# Variants of a minibinder against nuclear transport factor 2

The target was nuclear transport factor 2 from Trypanosomatidae.

Target sequence: MSFQEIGTGFIRQYYEFFSKNRTQLAGVYRPTSLMTWVGEQIQGGENIMARFANLSFDEALFKTEDIDCHPSLSGGVLVVVNGEVLLKGESHPLKFNDVFHLAQEGSQWYISNQIFRIVGGGGH

Starting binder: SVNYDFRIMKGSKEGFLKFLEKALKGYKTPEEFELFMKAHLKMVLAPKDYKEKLKILKEFVKKVKQ

The two are predicted to dock like this:
């Protein structure tokens, strides 16, 4: 599979799980994974999953607008996503940027690094 | 536009109010501002902190609309 197929397929499944049942994301992180979530660094899959379990919403709807994938020097995949997320019960979507580095462990892909940010929404 | 940060969202009431005063200027109406901020708080905060900061946000918006 190409780096484009790997990256696109991964993030589509990632957001589907995040939207409907984010506990299923435990397997995509490792103890060595590092995530920045809206400015806060969170080290390790257990801490990342604990954060997801303690958010103030149950479901969301992610809509990806742009997905860019590059091979990395380590044989991984860099993915940059721009999109919108609508939280259940809210009427105003948030724009987001999400950056992934996907690494391989055997035949499985996992997130070694991730940076998730909400883009300021304002009208003008 | 305004970049939001977990430190501001989890911070003191006084710090949060100062941030709200600055952030409001980036929106056309207090109603739009409130909707944006509510969703952002929900995305970032645990339920108890969300409820606390949401109260502050609603009081702030109410004063601004007077």

All structures and effects on binding described here were computed, not measured.

## V44->F

The swap V44->F was predicted to be tolerated, with no real gain, so the starting binder remained the parent sequence. Valine, in helix 3, had rested against target V38. Phenylalanine kept that contact and also reached target I118, suggesting that there was spare room but little reward for filling it.

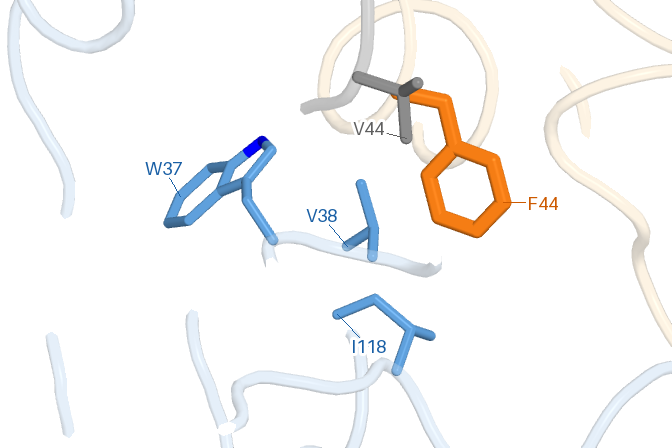
V44->F, with the old side chain in gray, the new one in orange, and target W37, V38 and I118 in blue. Dashes in these pictures mark polar contacts in a single prediction; a bond that most other predictions lack is treated as absent in the text.

## Y27->L + P47->K

Y27->L + P47->K came out far behind in the prediction. Binder Y27 had lain against target G122, while P47, in helix 4, only grazed target N54, L55 and S56. The variant could not be placed reliably on the target, so losing either the aromatic ring or the rigid proline may have been responsible.

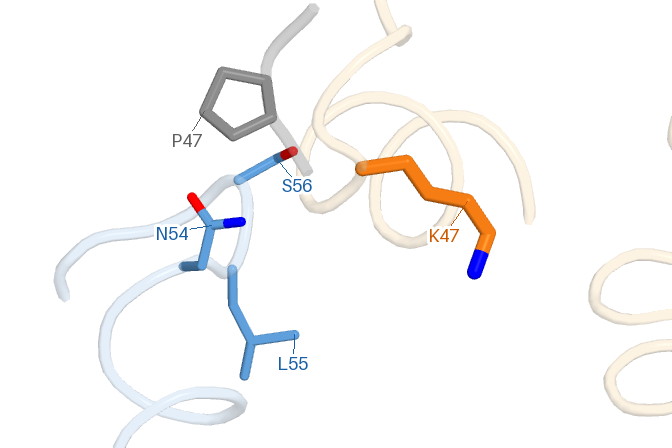
P47->K, overlaid on the parent's pose, near target N54, L55 and S56.

## K28->S + K38->H

K28->S + K38->H was predicted to be damaging. Serine gave up the contact between binder K28 and target H124, and histidine lost the salt bridge from K38 to target E90. The backbone hydrogen bond from binder A46 to target S56 also disappeared. A shorter, mostly neutral histidine is plausibly a poor partner for glutamate, though neither swap was tested alone.

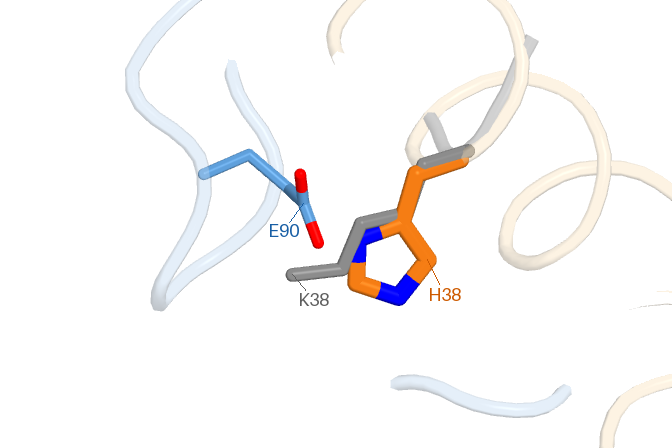
K38->H beside target E90.

## K28->H + A46->Q

The prediction put K28->H + A46->Q level with the parent sequence, and it was not kept. Glutamine leaned on target N54 in place of alanine's backbone hydrogen bond to target S56. Binder position 28 again let go of target H124, which suggested that this contact mattered little.

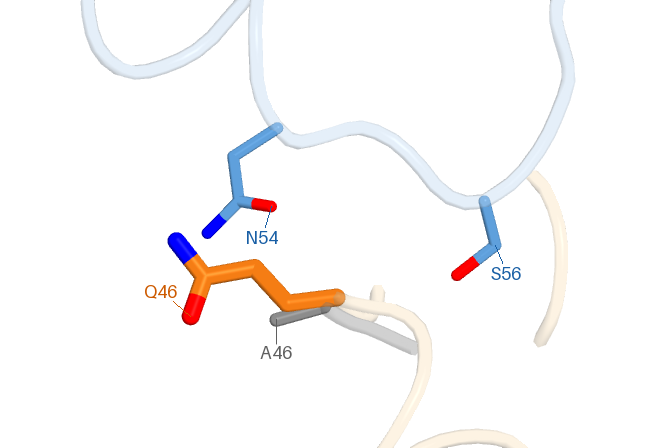
A46->Q with target N54 and S56.

## F6->K + K28->N

F6->K + K28->N was predicted to be tolerated, leaving the parent sequence unchanged. Binder F6, in helix 1, had covered target G39 and E40, but neither new residue held on to the target. Binder K42 also lost its hydrogen bond to the target K88 backbone. The phenylalanine apparently offered little net benefit.

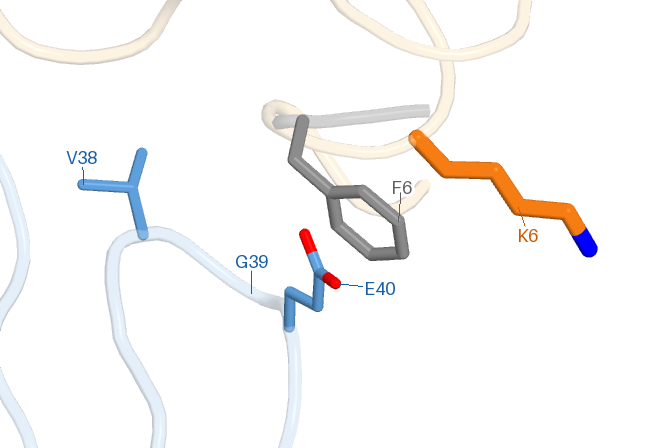
F6->K near target V38, G39 and E40.

## L35->K + K42->E

L35->K + K42->E was predicted to be severely damaging, and no dependable binding arrangement emerged. Binder L35 had touched target H92, while K42 had stretched across target S56, F57 and L87 and formed a salt bridge with E90. Glutamate would probably repel that acidic partner, although replacing the nonpolar L35 may also have contributed.

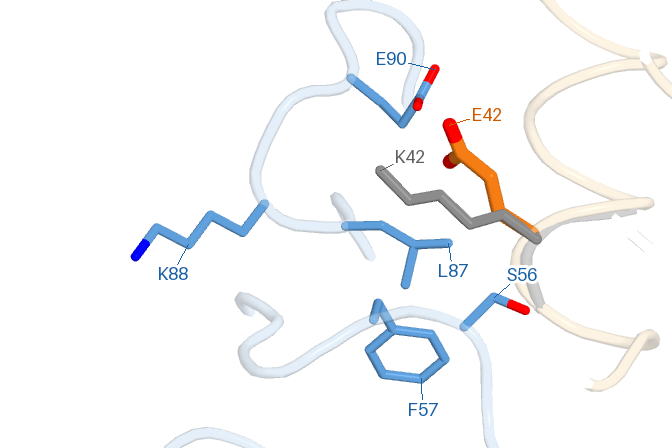
K42->E, superimposed on the parent's pose, among target S56, F57, L87, K88 and E90.

## D5->F

The single swap D5->F came out behind in the prediction. Neither aspartate nor phenylalanine at this binder loop position made lasting contact with the target, so the contacts did not explain the loss.

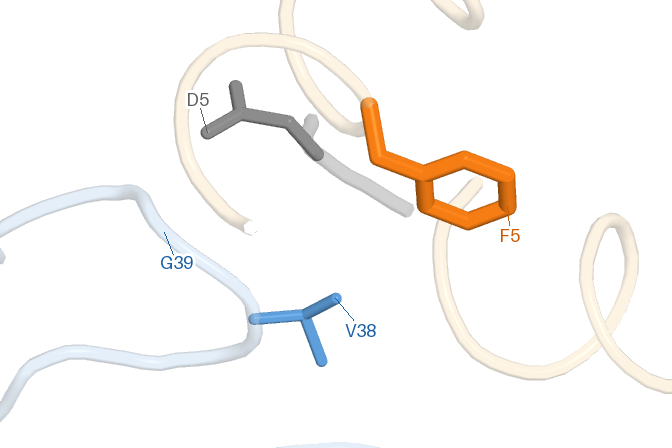
D5->F with target V38 and G39.

## N3->W

N3->W made no appreciable difference to predicted binding and was set aside. The loop asparagine had only brushed target I118, and tryptophan found no stable partner despite its large surface. Binder K42 again lost its hydrogen bond to target K88 without evident cost.

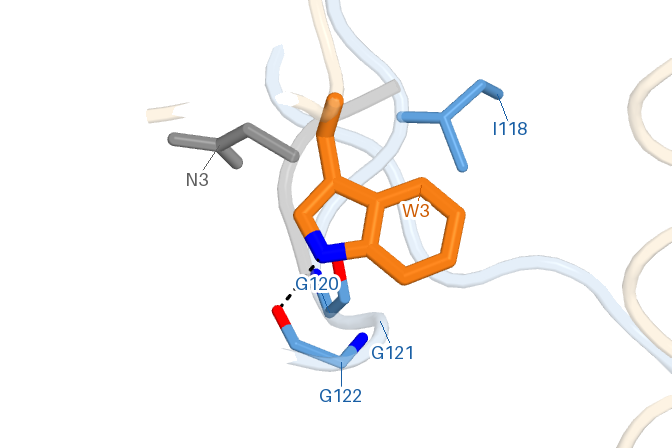
N3->W with target I118, G120, G121 and G122.

## F6->A

F6->A came out far ahead in the prediction and became the parent sequence. Where phenylalanine had lain over target G39 and E40, alanine settled against V38 and made a main-chain hydrogen bond with it. Since lysine here had brought no gain in its paired variant, the likely benefit was small size, which would let the two backbones approach.

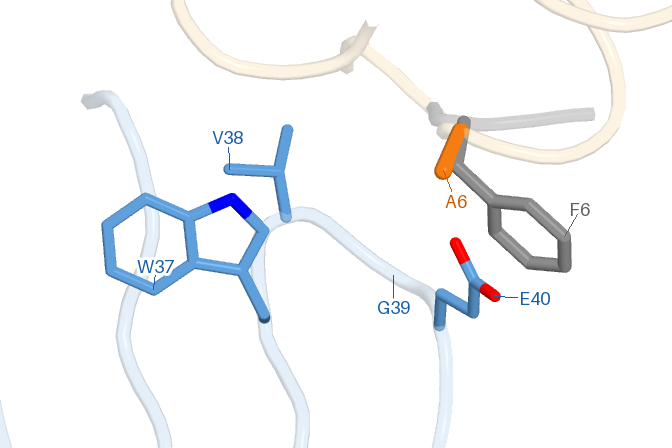
F6->A beside target W37, V38, G39 and E40.

## F36->W + K42->I

Against the new parent, F36->W + K42->I fell far behind in the prediction, with no trustworthy placement on the target. Binder F36 had sat against target H92 and L94, where tryptophan may have been too bulky. Isoleucine, for its part, could not replace the salt bridge from binder K42 to target E90. Either change could have accounted for the result.

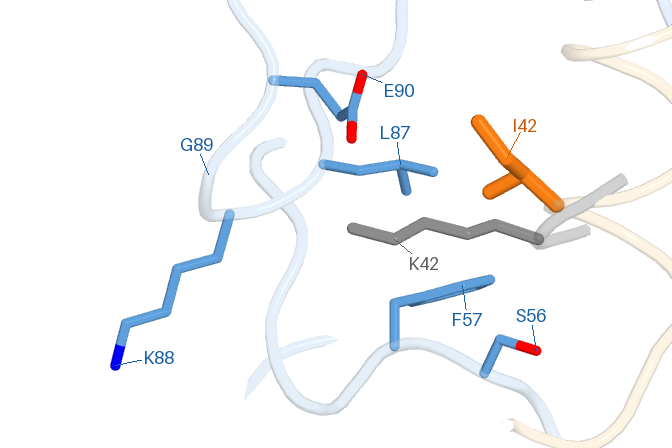
K42->I with target S56, F57, L87 and E90.

## F36->H + H40->L

F36->H + H40->L was predicted to be advantageous, and both helix 3 swaps were carried forward. Binder H36 stayed against target H92 and L40 against target I118, while both positions lost contact with target L94. Binder Y4 also gained a hold on I118. Leucine plausibly suited that nonpolar strand residue better than histidine had, but the two contributions could not be separated.

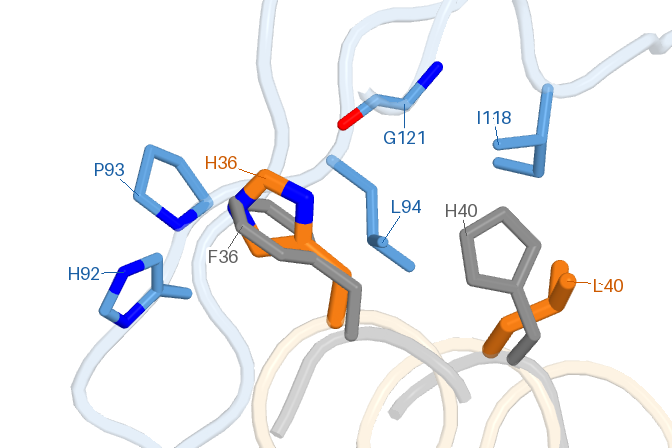
F36->H + H40->L with target H92, L94, I118 and G121.

## Y50->S

The prediction for Y50->S was strongly damaging. Tyrosine, in helix 4, had rested on target S56, and serine no longer maintained that contact. Farther away, binder Y4, A6 and H36 lost interactions with target G121, V38 and H92, respectively, although other contacts formed. The large side chain may therefore have helped set the angle of the whole binder.

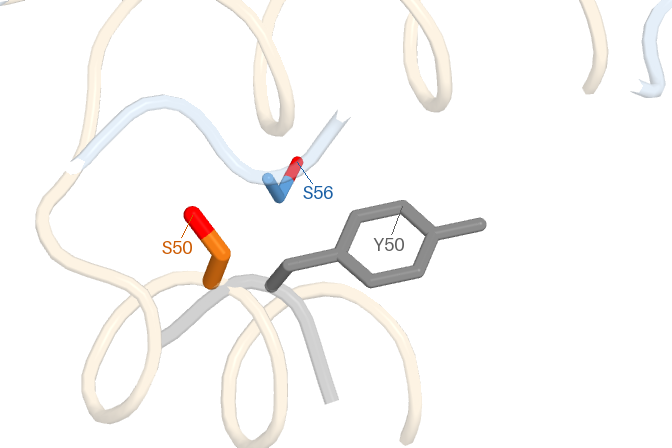
Y50->S beside target S56.

## Y27->F + Y50->F

Y27->F + Y50->F came out ahead in the prediction and became the parent sequence. Binder F27 kept contact with target G121 but not G122, and F50 remained on target S56. Binder H36 gained a hydrogen bond to target H92, while M43 drew away from target L94. Both hydroxyls seemed dispensable, though which removal helped was unresolved.

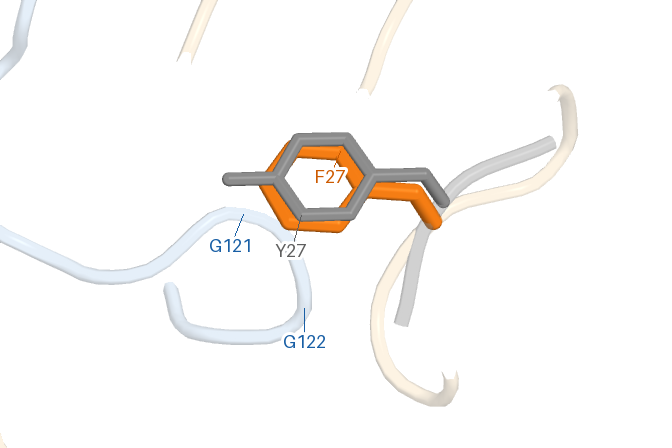
Y27->F with target G121 and G122.

## M43->F + V44->D

M43->F + V44->D was predicted to be highly damaging. Phenylalanine kept methionine's contacts with target W37, F57, L87 and F116 and added V85, L94 and I118, but lost the backbone hydrogen bond to W37. Aspartate bonded to W37 instead, abandoning valine's contact with target V38. The cost of burying a charge, or crowding by the rigid ring, may have outweighed the added contacts.

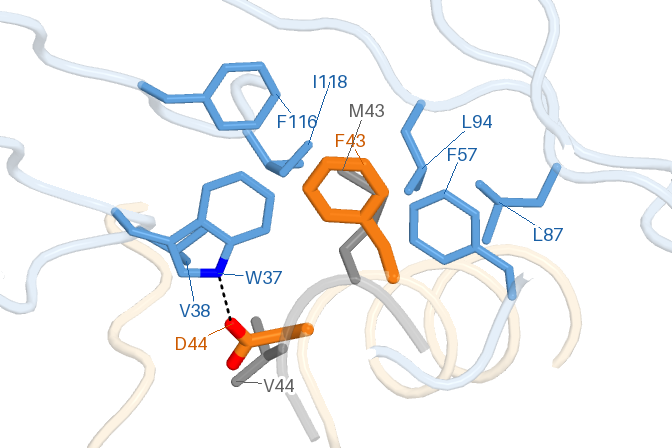
M43->F + V44->D among target W37, V38, F57, L87, L94, F116 and I118.

## Y4->K + F50->M

Y4->K + F50->M finished behind the parent sequence in the prediction. Binder Y4 had lain against target I118 and G120 and hydrogen-bonded to the G121 backbone, and lysine retained none of this. Methionine still touched target S56. The lost tyrosine contacts offered the more visible explanation, but the ring at binder position 50 may also have mattered.

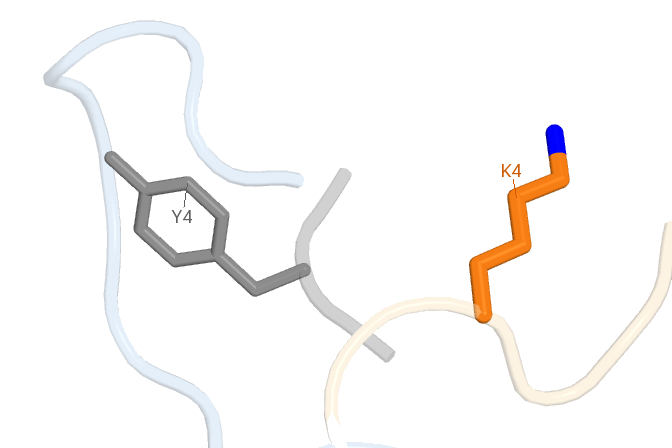
Y4->K, with the old binder laid onto the new pose and no target residue near enough to draw.

## G26->E + M43->L

G26->E + M43->L was predicted to be tolerated but was not carried forward. Binder position 26, in helix 2, only skimmed the target's glycine-rich tail before and after. Leucine preserved methionine's contacts, including the backbone hydrogen bond to target W37, and added target L94 and I118. This hydrophobic site appeared to accept either aliphatic side chain.

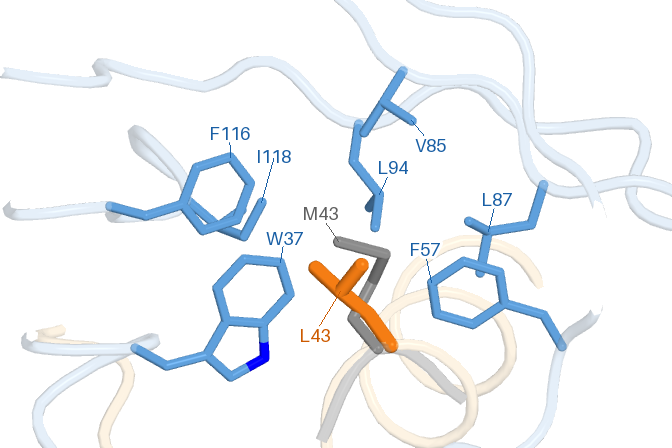
M43->L among target W37, F57, V85, L87, L94, F116 and I118.

## Y4->S + V44->L

Y4->S + V44->L came out behind in the prediction. Serine lost tyrosine's hold on target I118, G120 and G121, making only glancing contact with V38 and R117. Leucine touched target W37 as well as V38, while binder M43 lost its hydrogen bond to W37. The earlier tolerance of phenylalanine at binder position 44 pointed toward the loss of Y4, without proving it responsible.

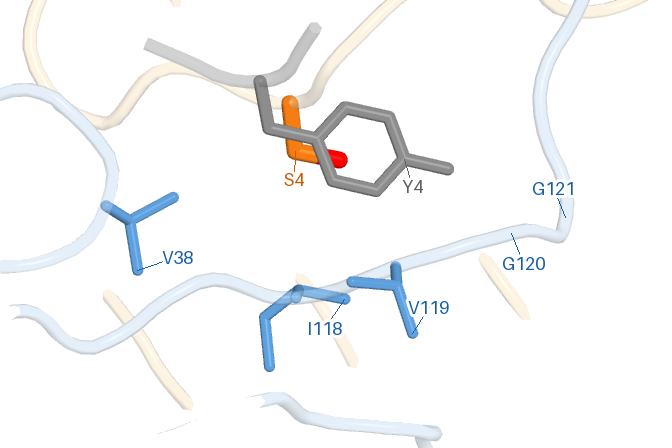
Y4->S with target V38, I118, V119, G120 and G121.

## The best design and what the target wanted

The best design carried F6->A + Y27->F + F36->H + H40->L + Y50->F. It came out far ahead of the start in the prediction, with a confidently modelled interface.

Final binder: SVNYDARIMKGSKEGFLKFLEKALKGFKTPEEFELHMKALLKMVLAPKDFKEKLKILKEFVKKVKQ

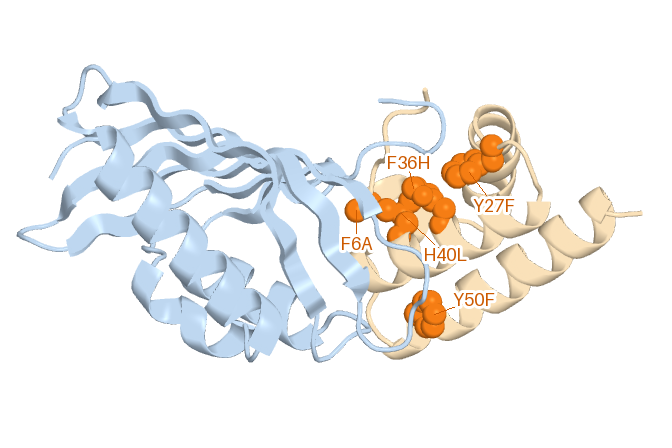
The whole final complex, with the target in pale blue, the binder in pale orange and the side chains that differ from the start as orange spheres.

Binder helix 3 carried much of the interface. The predictions favored methionine or leucine at position 43, against target W37, F57, L87 and F116, with nonpolar neighbors at 40 and 44 meeting target I118 and V38. Histidine at 36, facing target H92, was favored together with L40. They also favored keeping lysines at 38 and 42 beside target E90, although that evidence came from paired swaps.

Around this core, the predictions favored a small residue at binder position 6, allowing a backbone bond to target V38, and aromatic rings at the edges: tyrosine at 4 and phenylalanine at 27 near the target's glycine-rich tail, and phenylalanine at 50 over target S56.

The clearest things to avoid were a bulky residue at binder position 6, serine at 50 and phenylalanine at 5. Paired swaps also cautioned against replacing binder Y4, K42 or P47, and against combining a ring at 43 with an acid at 44.